Designing a helical minibinder against a carrier domain

The site on this carrier domain-containing protein from Actinomycetes posed a problem of mixed chemistry. Its largely helical surface set leucines and phenylalanines among hydroxyl groups and charged side chains, so a binder had to cover nonpolar patches without stranding polar groups away from water.

The target sequence was: MSHDFPAVEELNHLPEHERRELIEDLVVEEFKSALFMTDREEFALDVGFFDLGLTSLRLSEVKLSLERKLGREISTAALFGHPTAGQLIDHLCA

The starting design, a minibinder of 63 residues, was: MSEEEREQIRKRIERSKRMLEELEEEFERKLENGEIESEEEAEDYKAKIKFLKEFISYLKSLL

Co-folded model of the target and the binder:
Amino acid sequence: MSHDFPAVEELNHLPEHERRELIEDLVVEEFKSALFMTDREEFALDVGFFDLGLTSLRLSEVKLSLERKLGREISTAALFGHPTAGQLIDHLCA
Amino acid sequence: MSEEEREQIRKRIERSKRMLEELEEEFERKLENGEIESEEEAEDYKAKIKFLKEFISYLKSLL
């Protein structure tokens, strides 16, 4: 339910905790969509992407979608070094 | 690194190589047949192909 993710400039003007919450919601939504999870299912932030059943192709699609919505590149090294959603969120908010 | 972990990495490499091959063939076929409908679609194919190549290279470096 976050098709109206704010523009980069709007995001940058938010307090840190509000920005983090929005980024967390986006990341969780994208991974749940890629895993065909419903809105009501809880998403495990501390389990590896591939341990959740994500394929490398699906991860590439999540990366593209996140980059487009966040207006920034997410390097492949960042994804490989942060192999859980929680770690990726921490990286994106740093 | 355990041998079990190495075997999981090898399996991931093989699955990713198959995904890459299929994606490259799909993109080539669409280009050949004029089926790419937008610049964004073409860029998406290129980005996914680049990612899969980088992922395979990364996994190989762990062995």

All structures were computed, and the effect of each change was judged from the predicted interface rather than measured. Each round altered the best design so far. In the starting model, the binder's second helix supplied most of the interface, while its first helix lay against target Phe50 and the stretch from Thr55 to Leu57.

The first round put threonine in place of Phe51 in the binder's second helix and scored far below the starting design. The ring had rested among target Leu59, Ser60, Lys63, Thr76 and Phe80. With threonine, no reliable arrangement of the complex emerged, perhaps because a small polar side chain could not cover that surface.

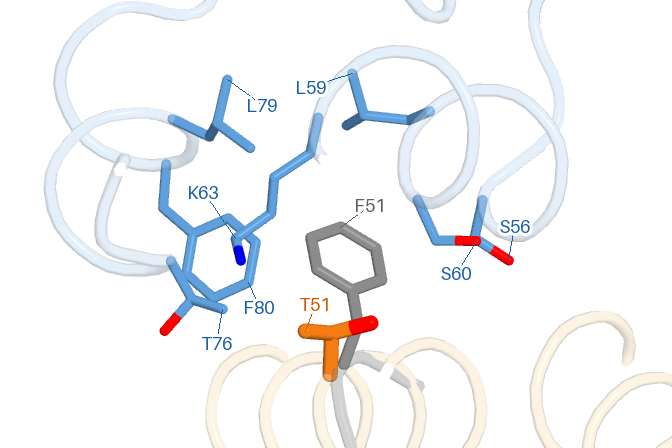
Threonine (orange) in place of binder Phe51 (gray), laid onto the earlier pose, with target residues including Leu59, Lys63 and Phe80 in blue. Dashes in these pictures mark polar contacts in a single prediction; the text goes by what most predictions agree on, which may be fewer bonds.

Glycine in place of Arg12, in the binder's first helix, scored about level with the starting design and was not kept. Arginine had leaned on target Phe50, whereas glycine made no consistent contact. That interaction apparently contributed little at this stage.

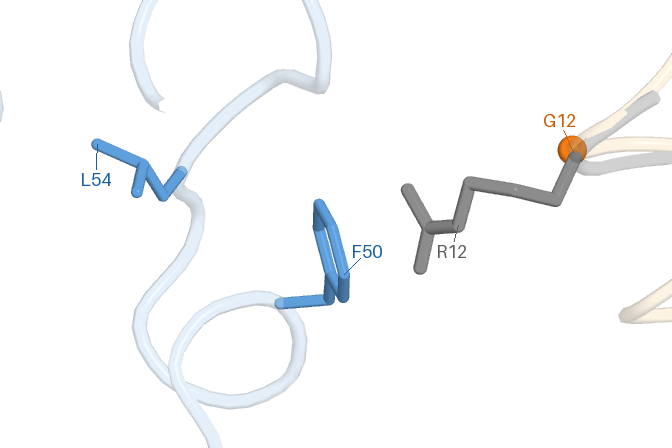
Glycine in place of binder Arg12, with target Phe50 and Leu54.

With leucine in place of Lys48, in the second helix, the binder scored far below the starting design. Lysine had lain along target Ser60, Glu61 and Leu64 and formed a salt bridge with Glu61. The altered binder settled differently, with its leucine against target Pro6 and Leu14, suggesting that the charge pair had helped to locate it.

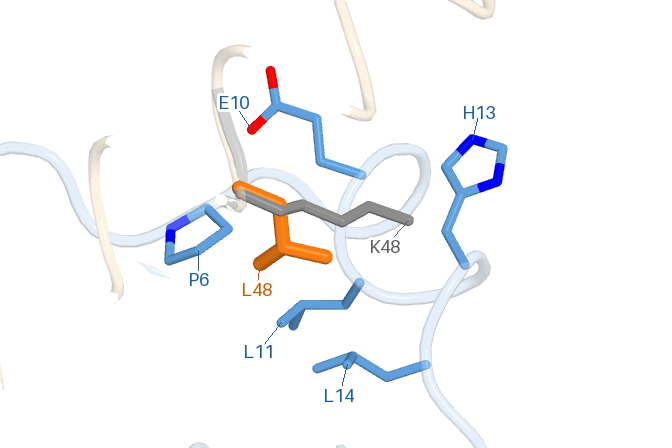
Leucine in place of binder Lys48, with the old binder laid onto the new pose near target Pro6 and Leu14.

Valine in place of binder Lys48 also scored far below the starting design, and the binder could not be placed with confidence. Short and uncharged, valine presumably could neither reach along target Leu64 as lysine had nor pair with Glu61.

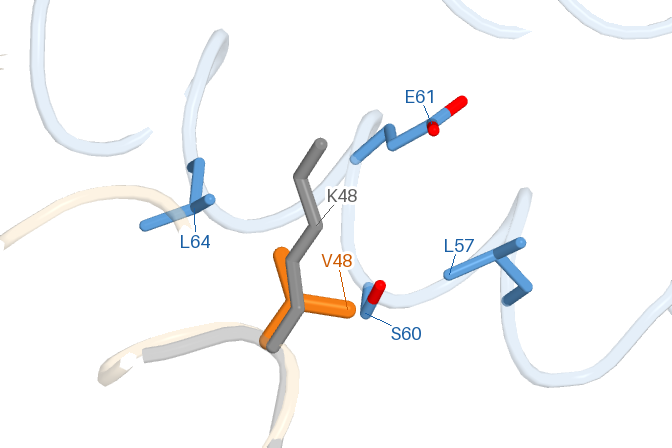
Valine in place of binder Lys48, laid onto the earlier pose beside target Ser60, Glu61 and Leu64.

The next round, valine in place of Leu52 in the binder's second helix, scored below the starting design. Leucine had touched target Ser56 and Leu57, but valine reached only Ser56, and binder Met19 also parted from target Leu57. Binder Phe51 gained contacts with target Ser56 and Leu79, which seemingly did not make up for the poorer coverage of Leu57.

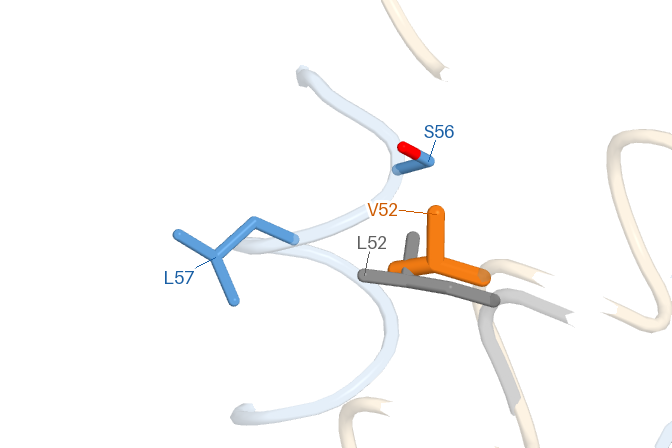
Valine in place of binder Leu52, with target Ser56 and Leu57.

Isoleucine in place of binder Phe55, a turn further along, scored below the starting design. The ring had met target Phe50, Ser56 and Phe80, and isoleucine retained only the latter pair. Elsewhere, binder Arg12 gained hydrogen bonds to the target backbone at Phe50 and Leu54, binder Phe51 exchanged target Phe80 for Leu79, and the salt bridge from binder Glu40 to target Arg68 disappeared. No single cause stood out among these shifts.

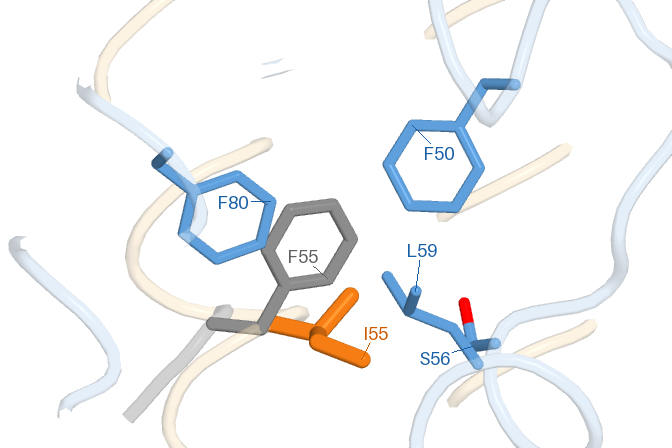
Isoleucine in place of binder Phe55, with target Phe50, Ser56 and Phe80.

A binder with histidine in place of Phe51 scored far below the starting design and gave no dependable model of the complex. Histidine is aromatic but smaller and more polar than phenylalanine, so a ring alone appeared insufficient for the patch around target Leu59 and Phe80.

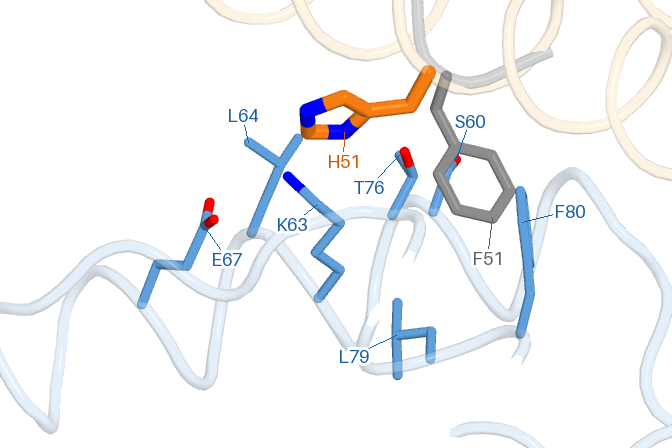
Histidine in place of binder Phe51, laid onto the earlier pose near target Lys63, Thr76 and Phe80.

Asparagine in place of Ala47, in the binder's second helix, scored below the starting design. Both side chains touched target Leu64, but binder Asp44 now lost that residue, and binder Met19 lost target Leu57. The larger, polar amide may have sat poorly against the leucine and nudged the binder aside.

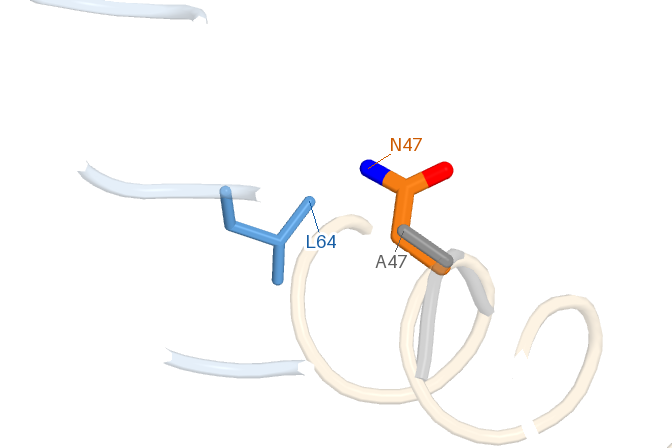
Asparagine in place of binder Ala47, with target Leu64.

Tyrosine in place of binder Lys48 scored far below the starting design. It preserved lysine's contacts with target Ser60, Glu61 and Leu64 and added Leu57, but the salt bridge was gone. Binder Asp44, Phe51 and Leu52 also separated from target Leu64, Phe80 and Leu57, respectively. Added bulk seemed to disturb the neighbours without replacing the charge.

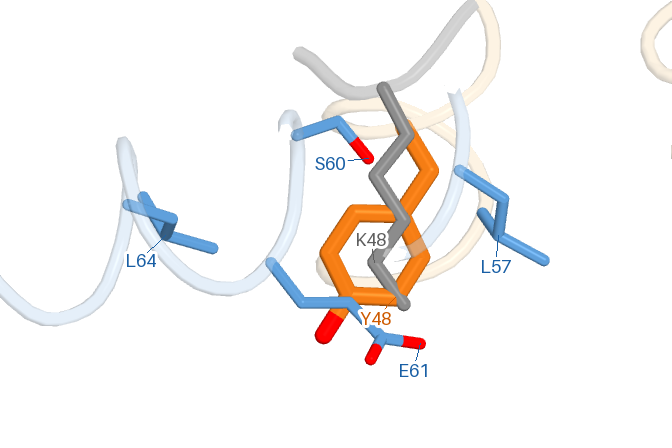
Tyrosine in place of binder Lys48, with target Leu57, Ser60, Glu61 and Leu64.

Tryptophan in place of binder Lys48 likewise scored far below the starting design, leaving the binder's position uncertain. Aliphatic and aromatic replacements had now all fared badly, and the simplest inference was that target Glu61 needed a positive partner here.

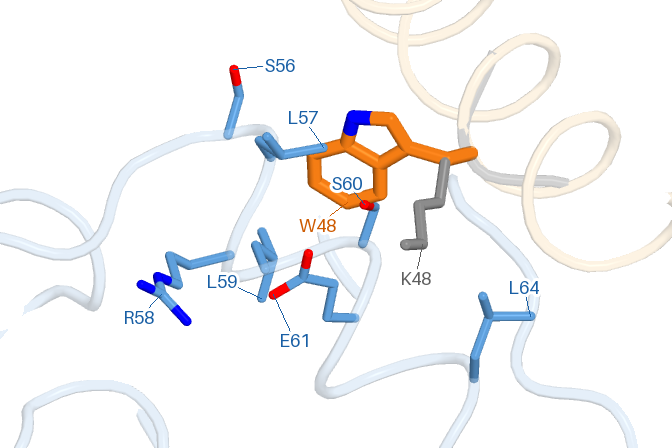
Tryptophan in place of binder Lys48, laid onto the earlier pose near target Leu57, Ser60, Glu61 and Leu64.

Glutamine in place of Glu54, in the binder's second helix, scored about the same as the starting design, which remained the best design so far. Like glutamate, it rested against target Thr76 and hydrogen bonded to it, while binder Phe51 picked up target Leu79. A hydroxyl can pair with either an amide or a carboxylate, which may explain why the charge was dispensable.

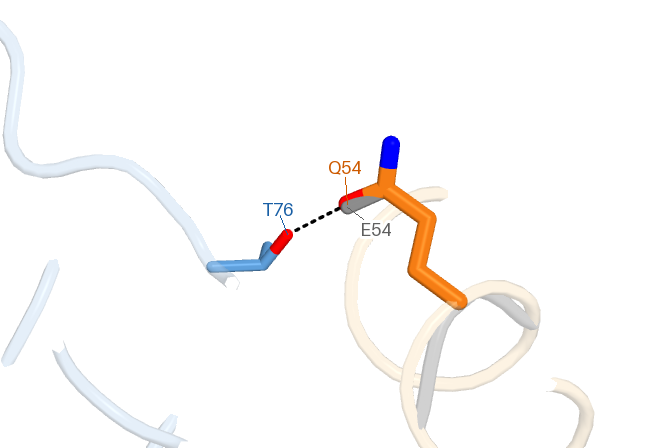
Glutamine in place of binder Glu54, with target Thr76.

Glutamate in place of Met19, in the binder's first helix, scored above the starting design and was carried forward. Methionine had simply lain against target Thr55 and Leu57. Glutamate kept those contacts and added hydrogen bonds to Thr55 and to the backbone of target Ser56 and Leu57. These residues begin a helix, where free backbone NH groups suit a negative charge, so the carboxylate probably acted as a cap. Binder Leu23 also reached target Leu57, and binder Phe51 reached target Leu79.

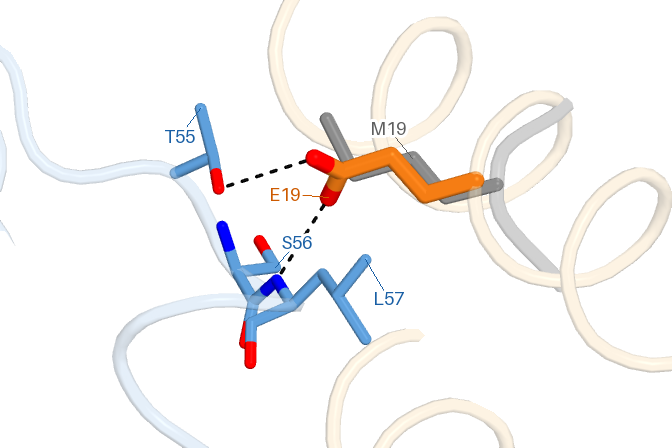
Glutamate in place of binder Met19, with target Thr55, Ser56 and Leu57.

Tyrosine in place of binder Leu52 scored far below the best design so far, which now carried Glu19. Tyrosine still touched target Ser56 and Leu57 and made its own hydrogen bond to the Leu57 backbone, but binder Glu19 lost all its hydrogen bonds to that stretch. The larger side chain seemed to have displaced the cap.

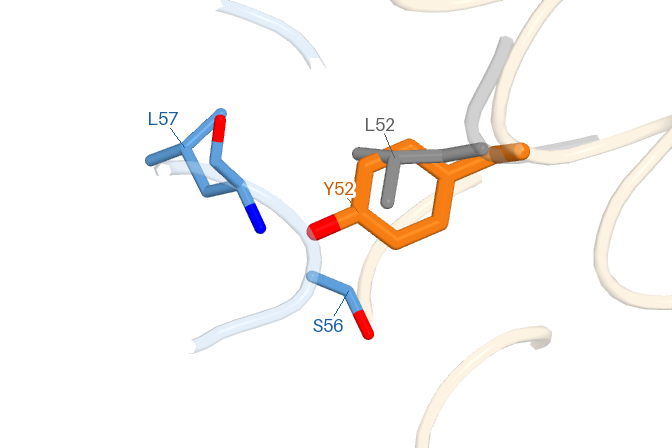
Tyrosine in place of binder Leu52, with target Ser56 and Leu57.

With tyrosine in place of Phe51, the binder scored far below the best design so far. The ring stayed against target Ser60, Lys63 and Phe80 but lost Leu59 and Leu79, possibly because its hydroxyl was costly to bury there. This agreed with the results for threonine and histidine, both also more polar than phenylalanine.

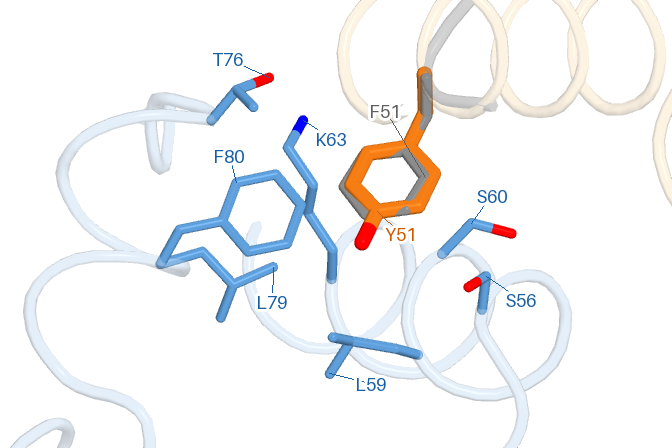
Tyrosine in place of binder Phe51, with target Leu59, Ser60, Lys63, Leu79 and Phe80.

Alanine in place of binder Phe55 scored above the best design so far and was kept alongside Glu19. It gave up target Phe50 and Ser56, touching only Phe80, and binder Leu23 lost target Leu57. In exchange, binder Arg12 formed a salt bridge with target Asp51, while binder Arg15 and Glu54 met target Thr55 and Thr76, respectively. A small, helix-favoring residue may have let the binder settle in a way that branched isoleucine had not, although isoleucine was tried only without Glu19.

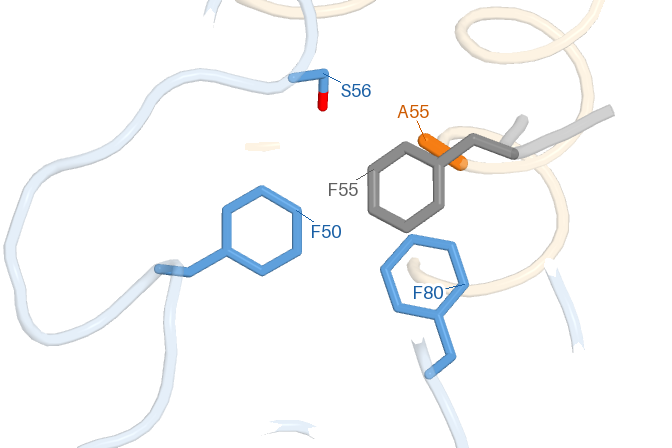
Alanine in place of binder Phe55, with target Phe50, Ser56 and Phe80.

Threonine in place of binder Glu19 scored far below the best design so far. It touched only target Leu57 and made none of glutamate's hydrogen bonds. Binder Arg12, Arg15 and Lys48 also lost their links to target Asp51, Thr55 and Ser60, respectively. Since methionine had offered length and threonine polarity, the position appeared to favor length combined with a carboxylate.

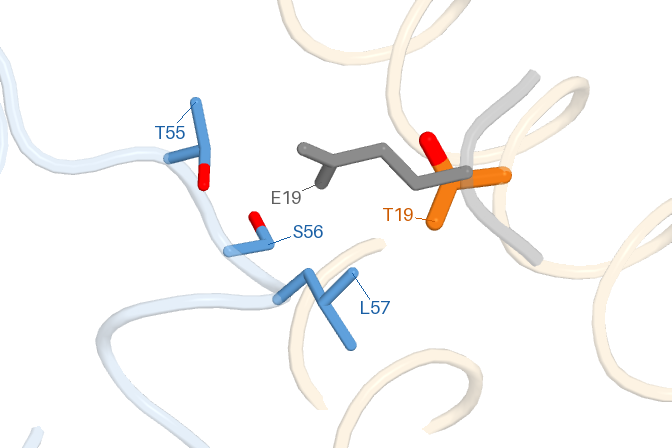
Threonine in place of binder Glu19, with target Thr55, Ser56 and Leu57.

The best design overall carried glutamate in place of Met19 and alanine in place of Phe55. It scored far above the starting design, and its interface was predicted with confidence.

Its sequence was: MSEEEREQIRKRIERSKRELEELEEEFERKLENGEIESEEEAEDYKAKIKFLKEAISYLKSLL

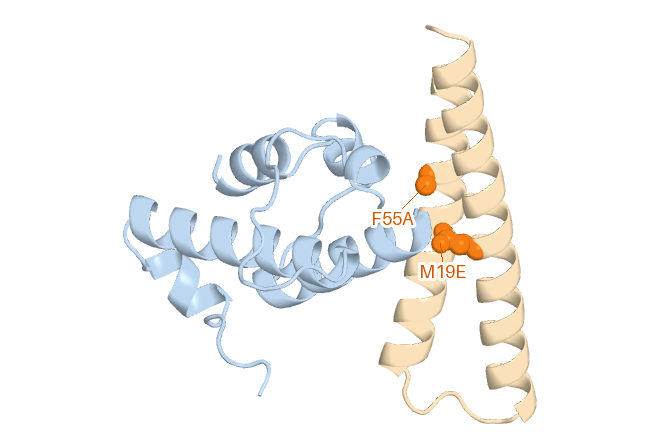
The whole final complex, with the target pale blue, the binder pale orange, and binder Glu19 and Ala55 as orange spheres.

The predictions favored a binder anchored by phenylalanine at position 51 against target Leu59, Leu79 and Phe80, lysine at 48 paired with target Glu61, and glutamate at 19 hydrogen bonded to target Thr55, Ser56 and Leu57. Around these anchors, they preferred leucine at 52 to cover target Leu57, and small alanines at 47 and 55 facing target Leu64 and Phe80. Binder positions 12 and 54 each tolerated the change tried in the starting design. The models argued against polar side chains at 51, uncharged ones at 48, a short one at 19, a larger polar one at 47, and either shortening Leu52 or enlarging it enough to crowd Glu19.